Student: The target is an acyl carrier protein from Bacillales: MSVKKQVCVLLSDQGCGVLPVDEIGEDMGLFEIGFDSLRYMEFIVLLEEHYGIQWPDDALEISSATKVKDMIGVLEGCL

The starting nanobody, numbered sequentially along its chain, is: QVQLVESGGGLVQAGGSLRLSCGASGTDFSKFRFGWYRQASGKQRELVASISPSGKTIYADSVKGRFTISRDNAKNTVYLQMNSLKPEDTAVYYCKALLFSDGHIYNYWGQGTQVTVSS

Predicted complex (target, then binder):
Amino acid sequence: MSVKKQVCVLLSDQGCGVLPVDEIGEDMGLFEIGFDSLRYMEFIVLLEEHYGIQWPDDALEISSATKVKDMIGVLEGCL
Amino acid sequence: QVQLVESGGGLVQAGGSLRLSCGASGTDFSKFRFGWYRQASGKQRELVASISPSGKTIYADSVKGRFTISRDNAKNTVYLQMNSLKPEDTAVYYCKALLFSDGHIYNYWGQGTQVTVSS
């Protein structure tokens, strides 16, 4: 399973989120797919433990402009 | 296969305490991330607290300082200690287990336990 697919599944109701995976697109905002700060932190901790990485401090803050593809990009940069 | 069974819910006066338990059956308990979620009538289910395999905890702001999540890997049990309960904590509380391993996702929910906090 690709990193992109794994991220989308973890953002879905199969992971930390509320939407089915097939309703999650890379161009959608994190708040648009039903995330808040708490679900976001759960997602980050899950990624850190699964991949054995440390999420960059300058990427911890999110806004209404933060998109799924931004999360994929940060994760890929840590691998 | 993992099965999750919540217990410890009930009716309690505001300011009181309850301890919820989530008993898990199956293999690989220590590898799972567990969370407590709650759903009040007419509202969406929300994350209350979670605990990672390494013991890292995350809390909703509304419960921080009042609730404590913990796990006992020897007993295959996750707990939610709820102190200083308020009427707004009234909800069905669900236990959730999540494991992401070897390209497979294992995601399980319990049946829920009702917590009612009276004023």

Tutor: Every structure and every change in binding discussed here comes from computation, not measurement.

Student: The first step is N107F, in the nanobody's CDR3. What happens?

Tutor: Predicted affinity decreases. N107 hydrogen-bonds to the backbone of the target's D13 and rests against its Q14. A phenyl ring cannot make that bond, which may explain the loss, though the variant has no reliable modelled pose. The starting design remains the baseline.

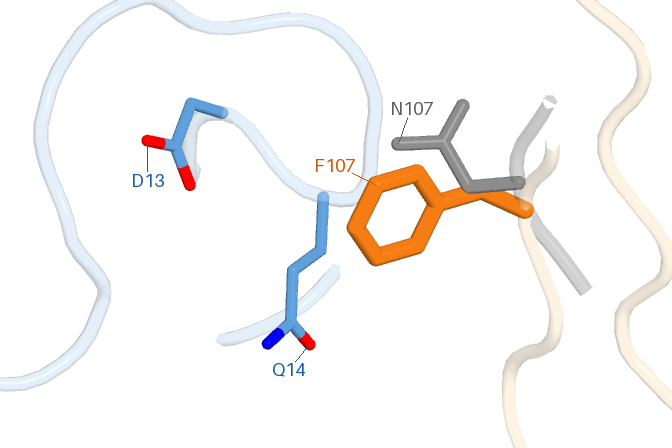
N107F beside the target's D13 and Q14, with the old side chain gray, the new one orange and the target's residues blue. These views use one predicted model apiece and draw its polar contacts as dashes; a bond that most other predictions lack is treated as absent in the text.

Student: What about K56N in CDR2 together with L98H in CDR3?

Tutor: The pair is predicted to weaken binding greatly. K56 lies against the target's V45 and forms a salt bridge with its E48, while L98 sits on the target's G15 and L46. Losing the charge or the hydrophobic surface could each be costly, but there is no trustworthy pose, and the two replacements cannot be separated.

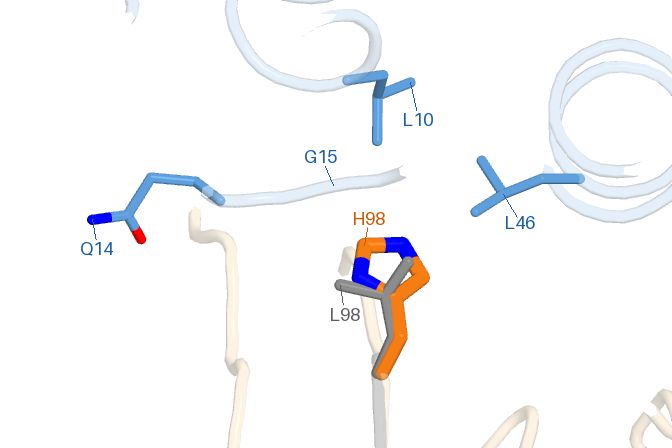
L98H, laid onto the earlier design's pose, with the target's L10, Q14, G15 and L46.

Student: And S50R, in CDR2?

Tutor: The predicted effect is strongly negative. S50 only grazes the target's E42. Arginine complements glutamate in charge, but may be too big for a space that holds serine. That is an inference, since the variant's placement is uncertain.

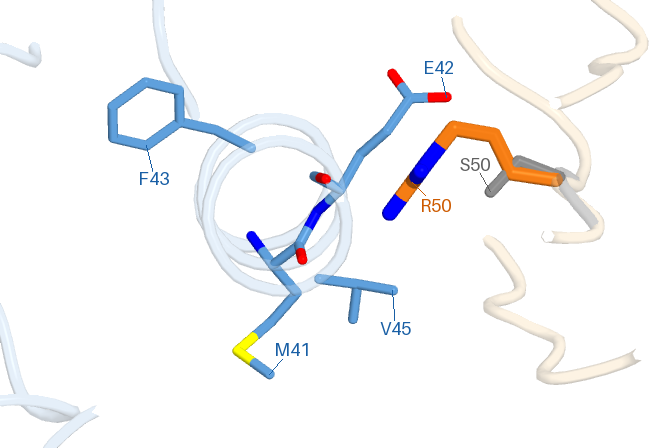
S50R, laid onto the earlier design's pose, with the target's M41, E42, F43 and V45.

Student: Suppose the step combines S50K with L98N.

Tutor: Predicted affinity falls sharply, with no dependable pose. Again a long, positive side chain replaces the serine near the target's E42, and a polar one replaces the leucine on its G15 and L46. Either could be responsible. The baseline is still the starting design.

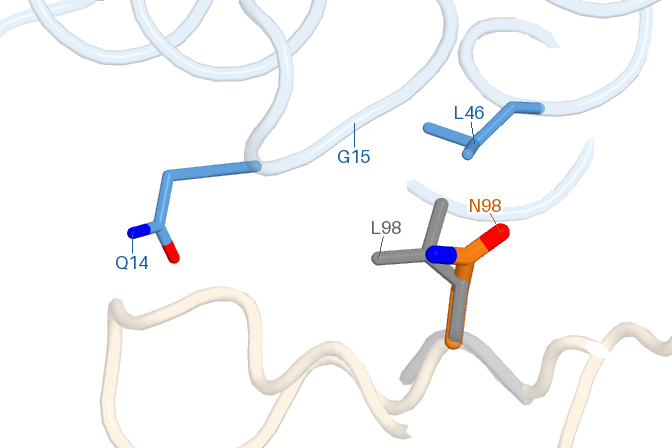
L98N, laid onto the earlier design's pose, with the target's Q14, G15 and L46.

Student: How do S54K in CDR2 and F100L in CDR3 fare together?

Tutor: They are predicted to be helpful, and both enter the baseline. Position 54 trades a hydrogen bond to the target's E49 for packing against it, bringing a positive charge near that acid. F100 touched the target's Q6, L10 and H50; L100 touches its L46 and H50 and keeps the backbone hydrogen bond to H50. Leucine may fit more easily among these helical residues, but neither replacement can take the credit alone.

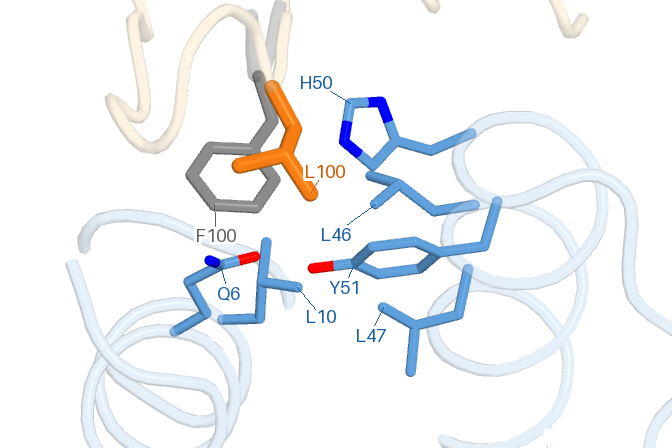
F100L with the target's Q6, L10, L46, L47, H50 and Y51.

Student: What does S52P do in CDR2?

Tutor: It is predicted to be very harmful. The S52 hydroxyl hydrogen-bonds to the target's E49. Proline has no such donor and restricts the backbone, so the bond, the loop's shape or both may suffer. No credible pose emerges to settle it.

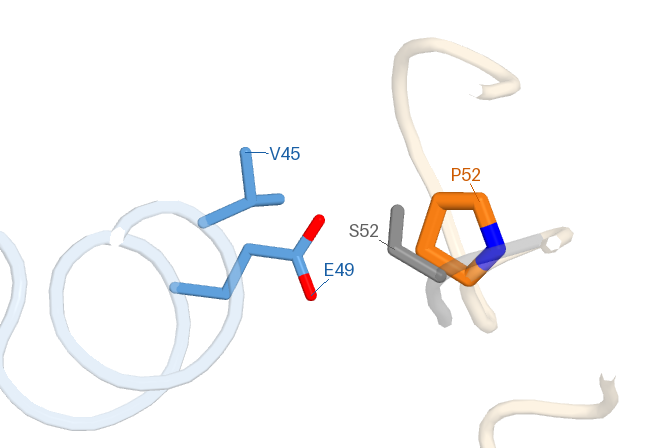
S52P with the target's V45 and E49.

Student: Next comes I105V, in CDR3.

Tutor: Predicted affinity increases, and V105 joins the baseline. Both isoleucine and valine lie against the target's V9 and L10, so the contacts don't explain the gain. Perhaps the shorter branched side chain settles more comfortably on this hydrophobic patch.

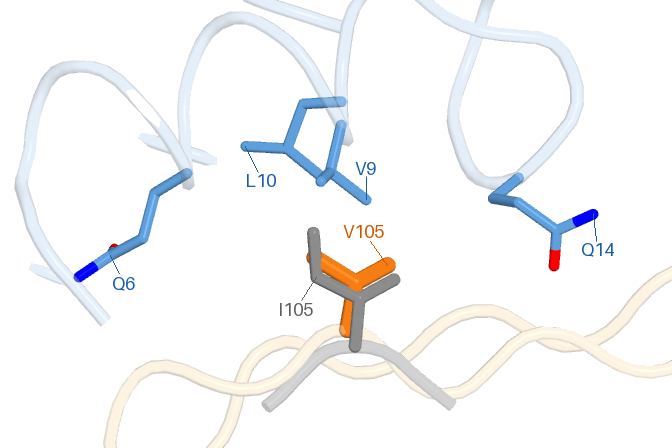
I105V with the target's Q6, V9, L10 and Q14.

Student: What does N107F do on this baseline?

Tutor: Here it is predicted to weaken binding severely, again without a reliable pose. In this baseline N107 simply rests against the target's Q14, so a lost hydrogen bond cannot be the whole explanation. A bulky aromatic ring may just be a poor match for that polar loop.

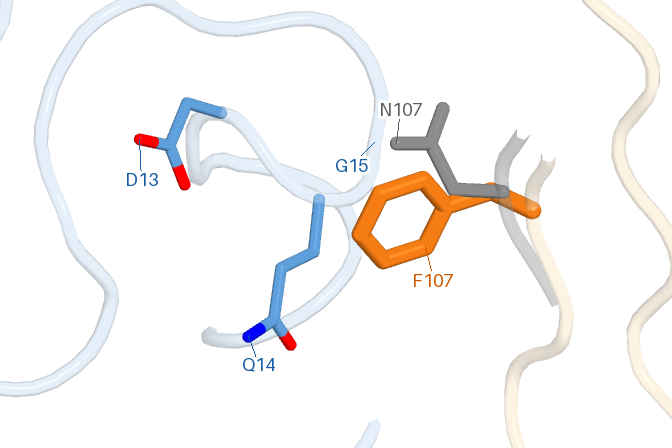
N107F with the target's D13, Q14 and G15.

Student: How about R33K, in CDR1?

Tutor: Predicted affinity drops steeply. R33 packs against the target's E42 and V45 and forms a salt bridge with E42. Lysine preserves the charge, so charge alone appears insufficient. Side-chain shape may matter, though the variant cannot be placed with confidence.

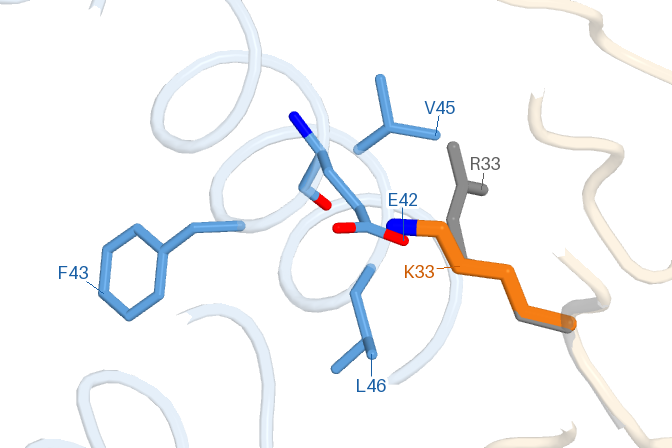
R33K, laid onto the earlier design's pose, with the target's E42, F43, V45 and L46.

Student: And I58V, in CDR2?

Tutor: The predicted effect is negative and large. I58 covers the target's L38, M41 and V45, a hydrophobic strip along a helix. Valine is one carbon shorter and probably covers less of it, although its pose is too uncertain to show that.

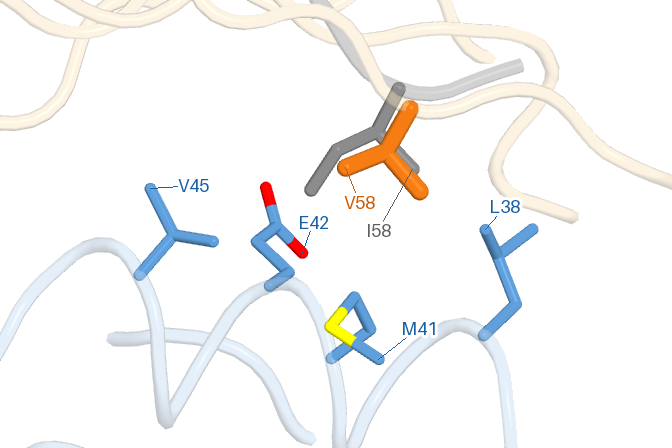
I58V with the target's L38, M41, E42 and V45.

Student: What comes of pairing R33Y with N107D?

Tutor: This step is predicted to be very harmful. Tyrosine gives up the salt bridge to the target's E42 and adds a rigid ring. Aspartate, at the position touching the target's Q14, brings a negative charge near its D13. With two replacements and no convincing pose, the cause stays open.

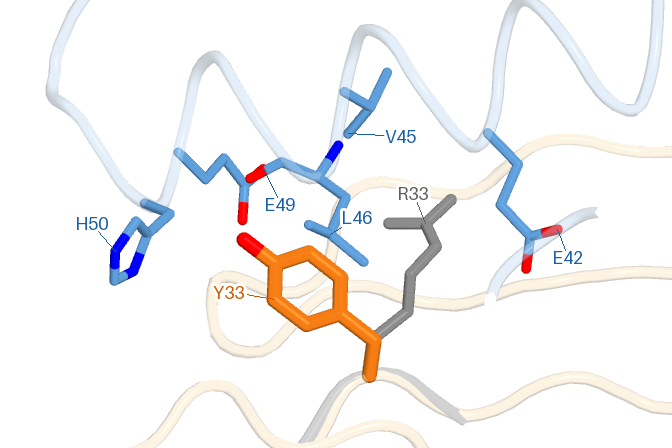
R33Y, laid onto the earlier design's pose, with the target's E42, V45, L46, E49 and H50.

Student: Now take I58V together with G103E, in CDR3.

Tutor: Predicted affinity is essentially unchanged, so the baseline stays. V58 holds on to the target's L38 and M41 but loses V45. G103 brushed the target's M1 and Q6, and E103 brushes only M1. Nearby, the nanobody's L100 gains the target's L10, and its D102 gains hydrogen bonds to the target's M1 and H50. Since I58V alone is unfavorable, G103E seems to compensate.

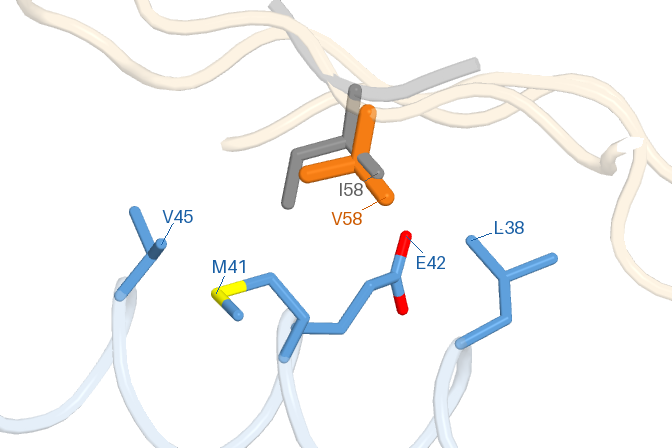
I58V with the target's L38, M41, E42 and V45.

Student: What is the effect of P53N, in CDR2?

Tutor: It is predicted to weaken binding. Proline and asparagine both make only glancing contact with the target's E49, but the nanobody's R33 loses its packing against the target's V45. Proline may help indirectly, by holding the loop in shape.

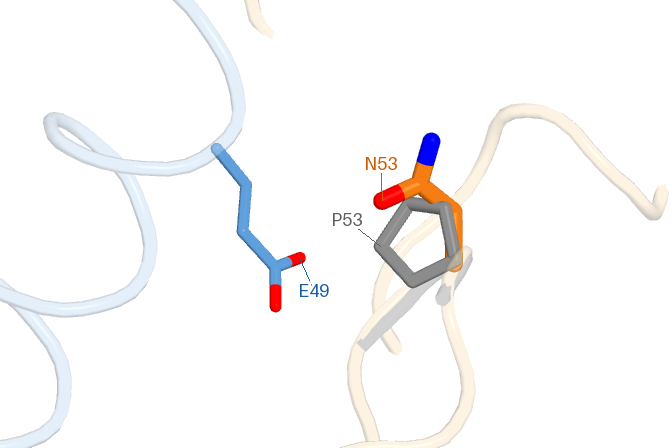
P53N with the target's E49.

Student: And P53I combined with K56R?

Tutor: Predicted affinity decreases greatly, and no pose can be trusted. The proline near the target's E49 is gone again, while arginine keeps a positive charge where K56 lay on the target's V45. A loosened loop would fit the previous step, but this pair cannot show which replacement is responsible.

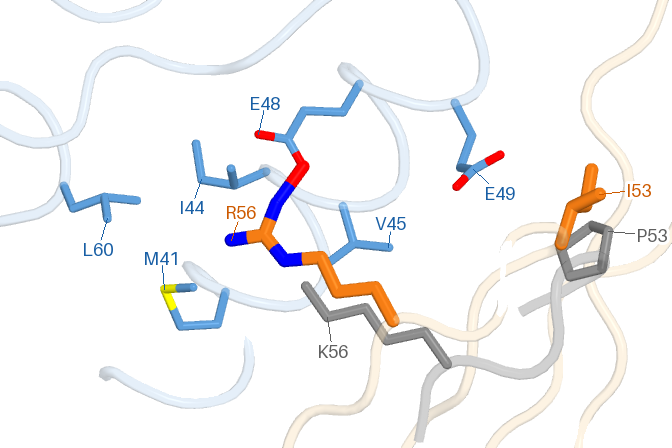
K56R and P53I with the target's M41, I44, V45, E48, E49 and L60.

Student: What does G103E do by itself?

Tutor: Its predicted effect is positive, and it becomes part of the baseline. Glycine skimmed the target's M1 and Q6, and glutamate only skims M1. The gains lie with its neighbors: D102 forms a backbone-to-backbone hydrogen bond with the target's M1 and another hydrogen bond with its H50, while L100 packs against its L10. Replacing a flexible glycine probably favors a CDR3 shape that presents those residues better.

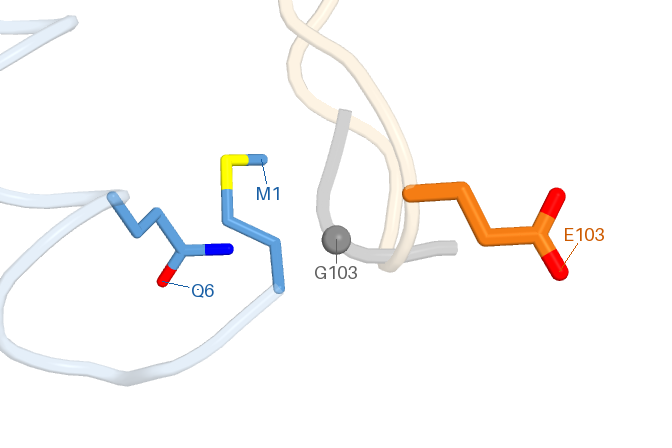
G103E with the target's M1 and Q6.

Student: How does L100K with V105I turn out?

Tutor: Together they are predicted to weaken binding drastically. L100 nestles among the target's Q6, L10 and H50, where a charge may be costly to bury. V105I undoes the favorable shortening beside the target's V9 and L10. Both could contribute, and the variant lacks a reliable pose.

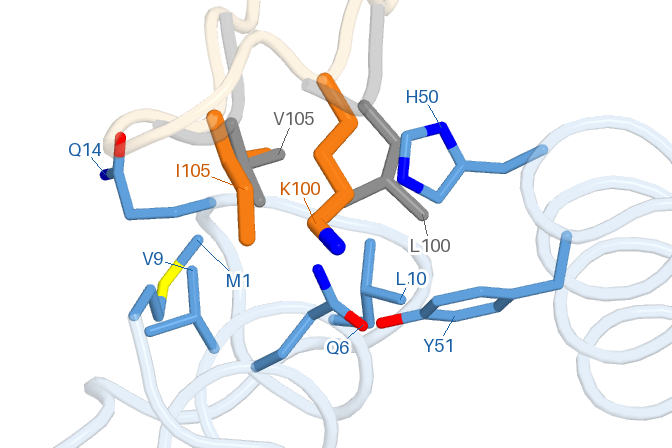
L100K and V105I, laid onto the earlier design's pose, with the target's M1, Q6, V9, L10, Q14, H50 and Y51.

Student: What about R33L with K56R?

Tutor: Predicted affinity rises, and both are carried into the baseline. L33 still packs against the target's E42 and L46, but gives up V45 and the salt bridge to E42. R56 keeps lysine's contact with the target's V45 and adds a salt bridge to its E48, which K56 made in the starting design but not in the preceding baseline. Elsewhere, K54 gains a backbone hydrogen bond to the target's E49, L100 reaches the target's L47, and N107 regains its bond to the backbone of the target's D13. The credit belongs to the pair, but position 33 evidently can do without a charge.

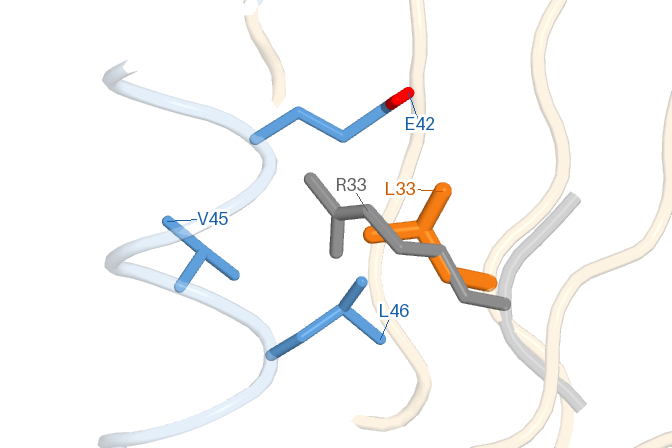
R33L with the target's E42, V45 and L46.

Student: What happens with L100Y?

Tutor: It is predicted to be strongly harmful. Tyrosine keeps contact with the target's Q6, L10 and H50, adds a hydrogen bond to Q6 and trades the target's L47 for L46, but loses the backbone bond to H50. Farther away, L33 shifts from the target's L46 to V45, and the hydrogen bonds from S50 to the target's E42 and from K54 to its E49 disappear. The larger ring seems to nudge the whole interface out of place.

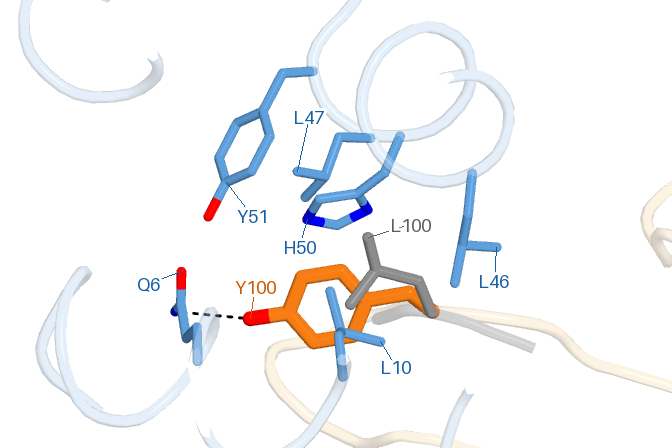
L100Y with the target's Q6, L10, L46, L47, H50 and Y51.

Student: And L98Q with L100F?

Tutor: Predicted affinity decreases sharply, with no believable pose. Glutamine puts a polar group where leucine met the target's G15 and L46, and phenylalanine restores a ring among its Q6, L10, L47 and H50. The starting design accommodates F100, which casts suspicion on L98Q, but neither is isolated here. The baseline stands.

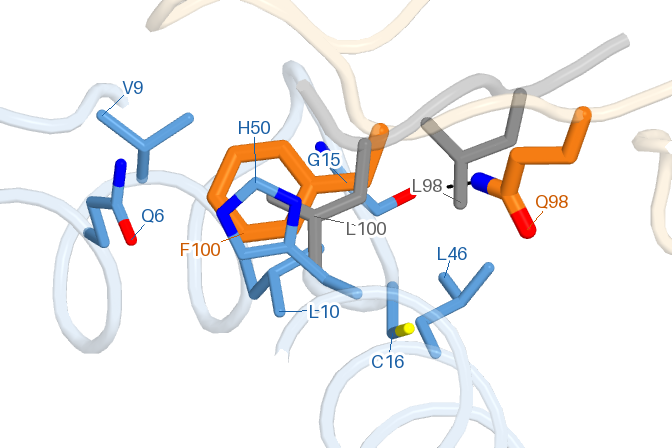
L100F and L98Q with the target's Q6, V9, L10, G15, C16, L46 and H50.

Student: Which design comes out best overall?

Tutor: The one carrying R33L, S54K, K56R, F100L, G103E and I105V. Its predicted affinity is far higher than the starting design's, and its interface is modelled with confidence.

Its sequence is: QVQLVESGGGLVQAGGSLRLSCGASGTDFSKFLFGWYRQASGKQRELVASISPKGRTIYADSVKGRFTISRDNAKNTVYLQMNSLKPEDTAVYYCKALLLSDEHVYNYWGQGTQVTVSS

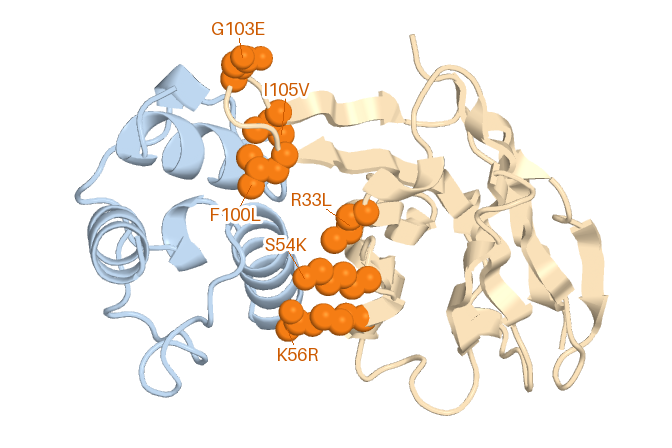
The whole final complex, with the target pale blue, the nanobody pale orange and the side chains that differ from the start as orange spheres.

Student: So what does this target want from a binder?

Tutor: The predictions favor aliphatic side chains of closely matched size over its hydrophobic surface. The nanobody's I58 and framework L47 meet the target's L38, with I58 also covering M41. L33 and L98 meet the target's L46, L100 sits by its L10, L47 and H50, and V105 lies on its V9 and L10.

Around these, they favor polar partners. The nanobody's Y37 and S50 hydrogen-bond to the target's E42, S52 and K54 engage its E49, and R56 pairs with its E48. K96 and N107 bond to the backbone of the target's loop from D13 to G15, and D102 to its M1 and H50. P53 and E103 appear to help through loop shape.

They disfavor long, positive side chains at the nanobody's position 50, proline at 52, asparagine at 53, lysine at 33, valine at 58, tyrosine at 100 and phenylalanine at 107. Polar residues at 98 and lysine at 100 also look risky, though they appear only alongside other replacements. On this acidic target, a positive charge seems to pay only where its side chain also fits.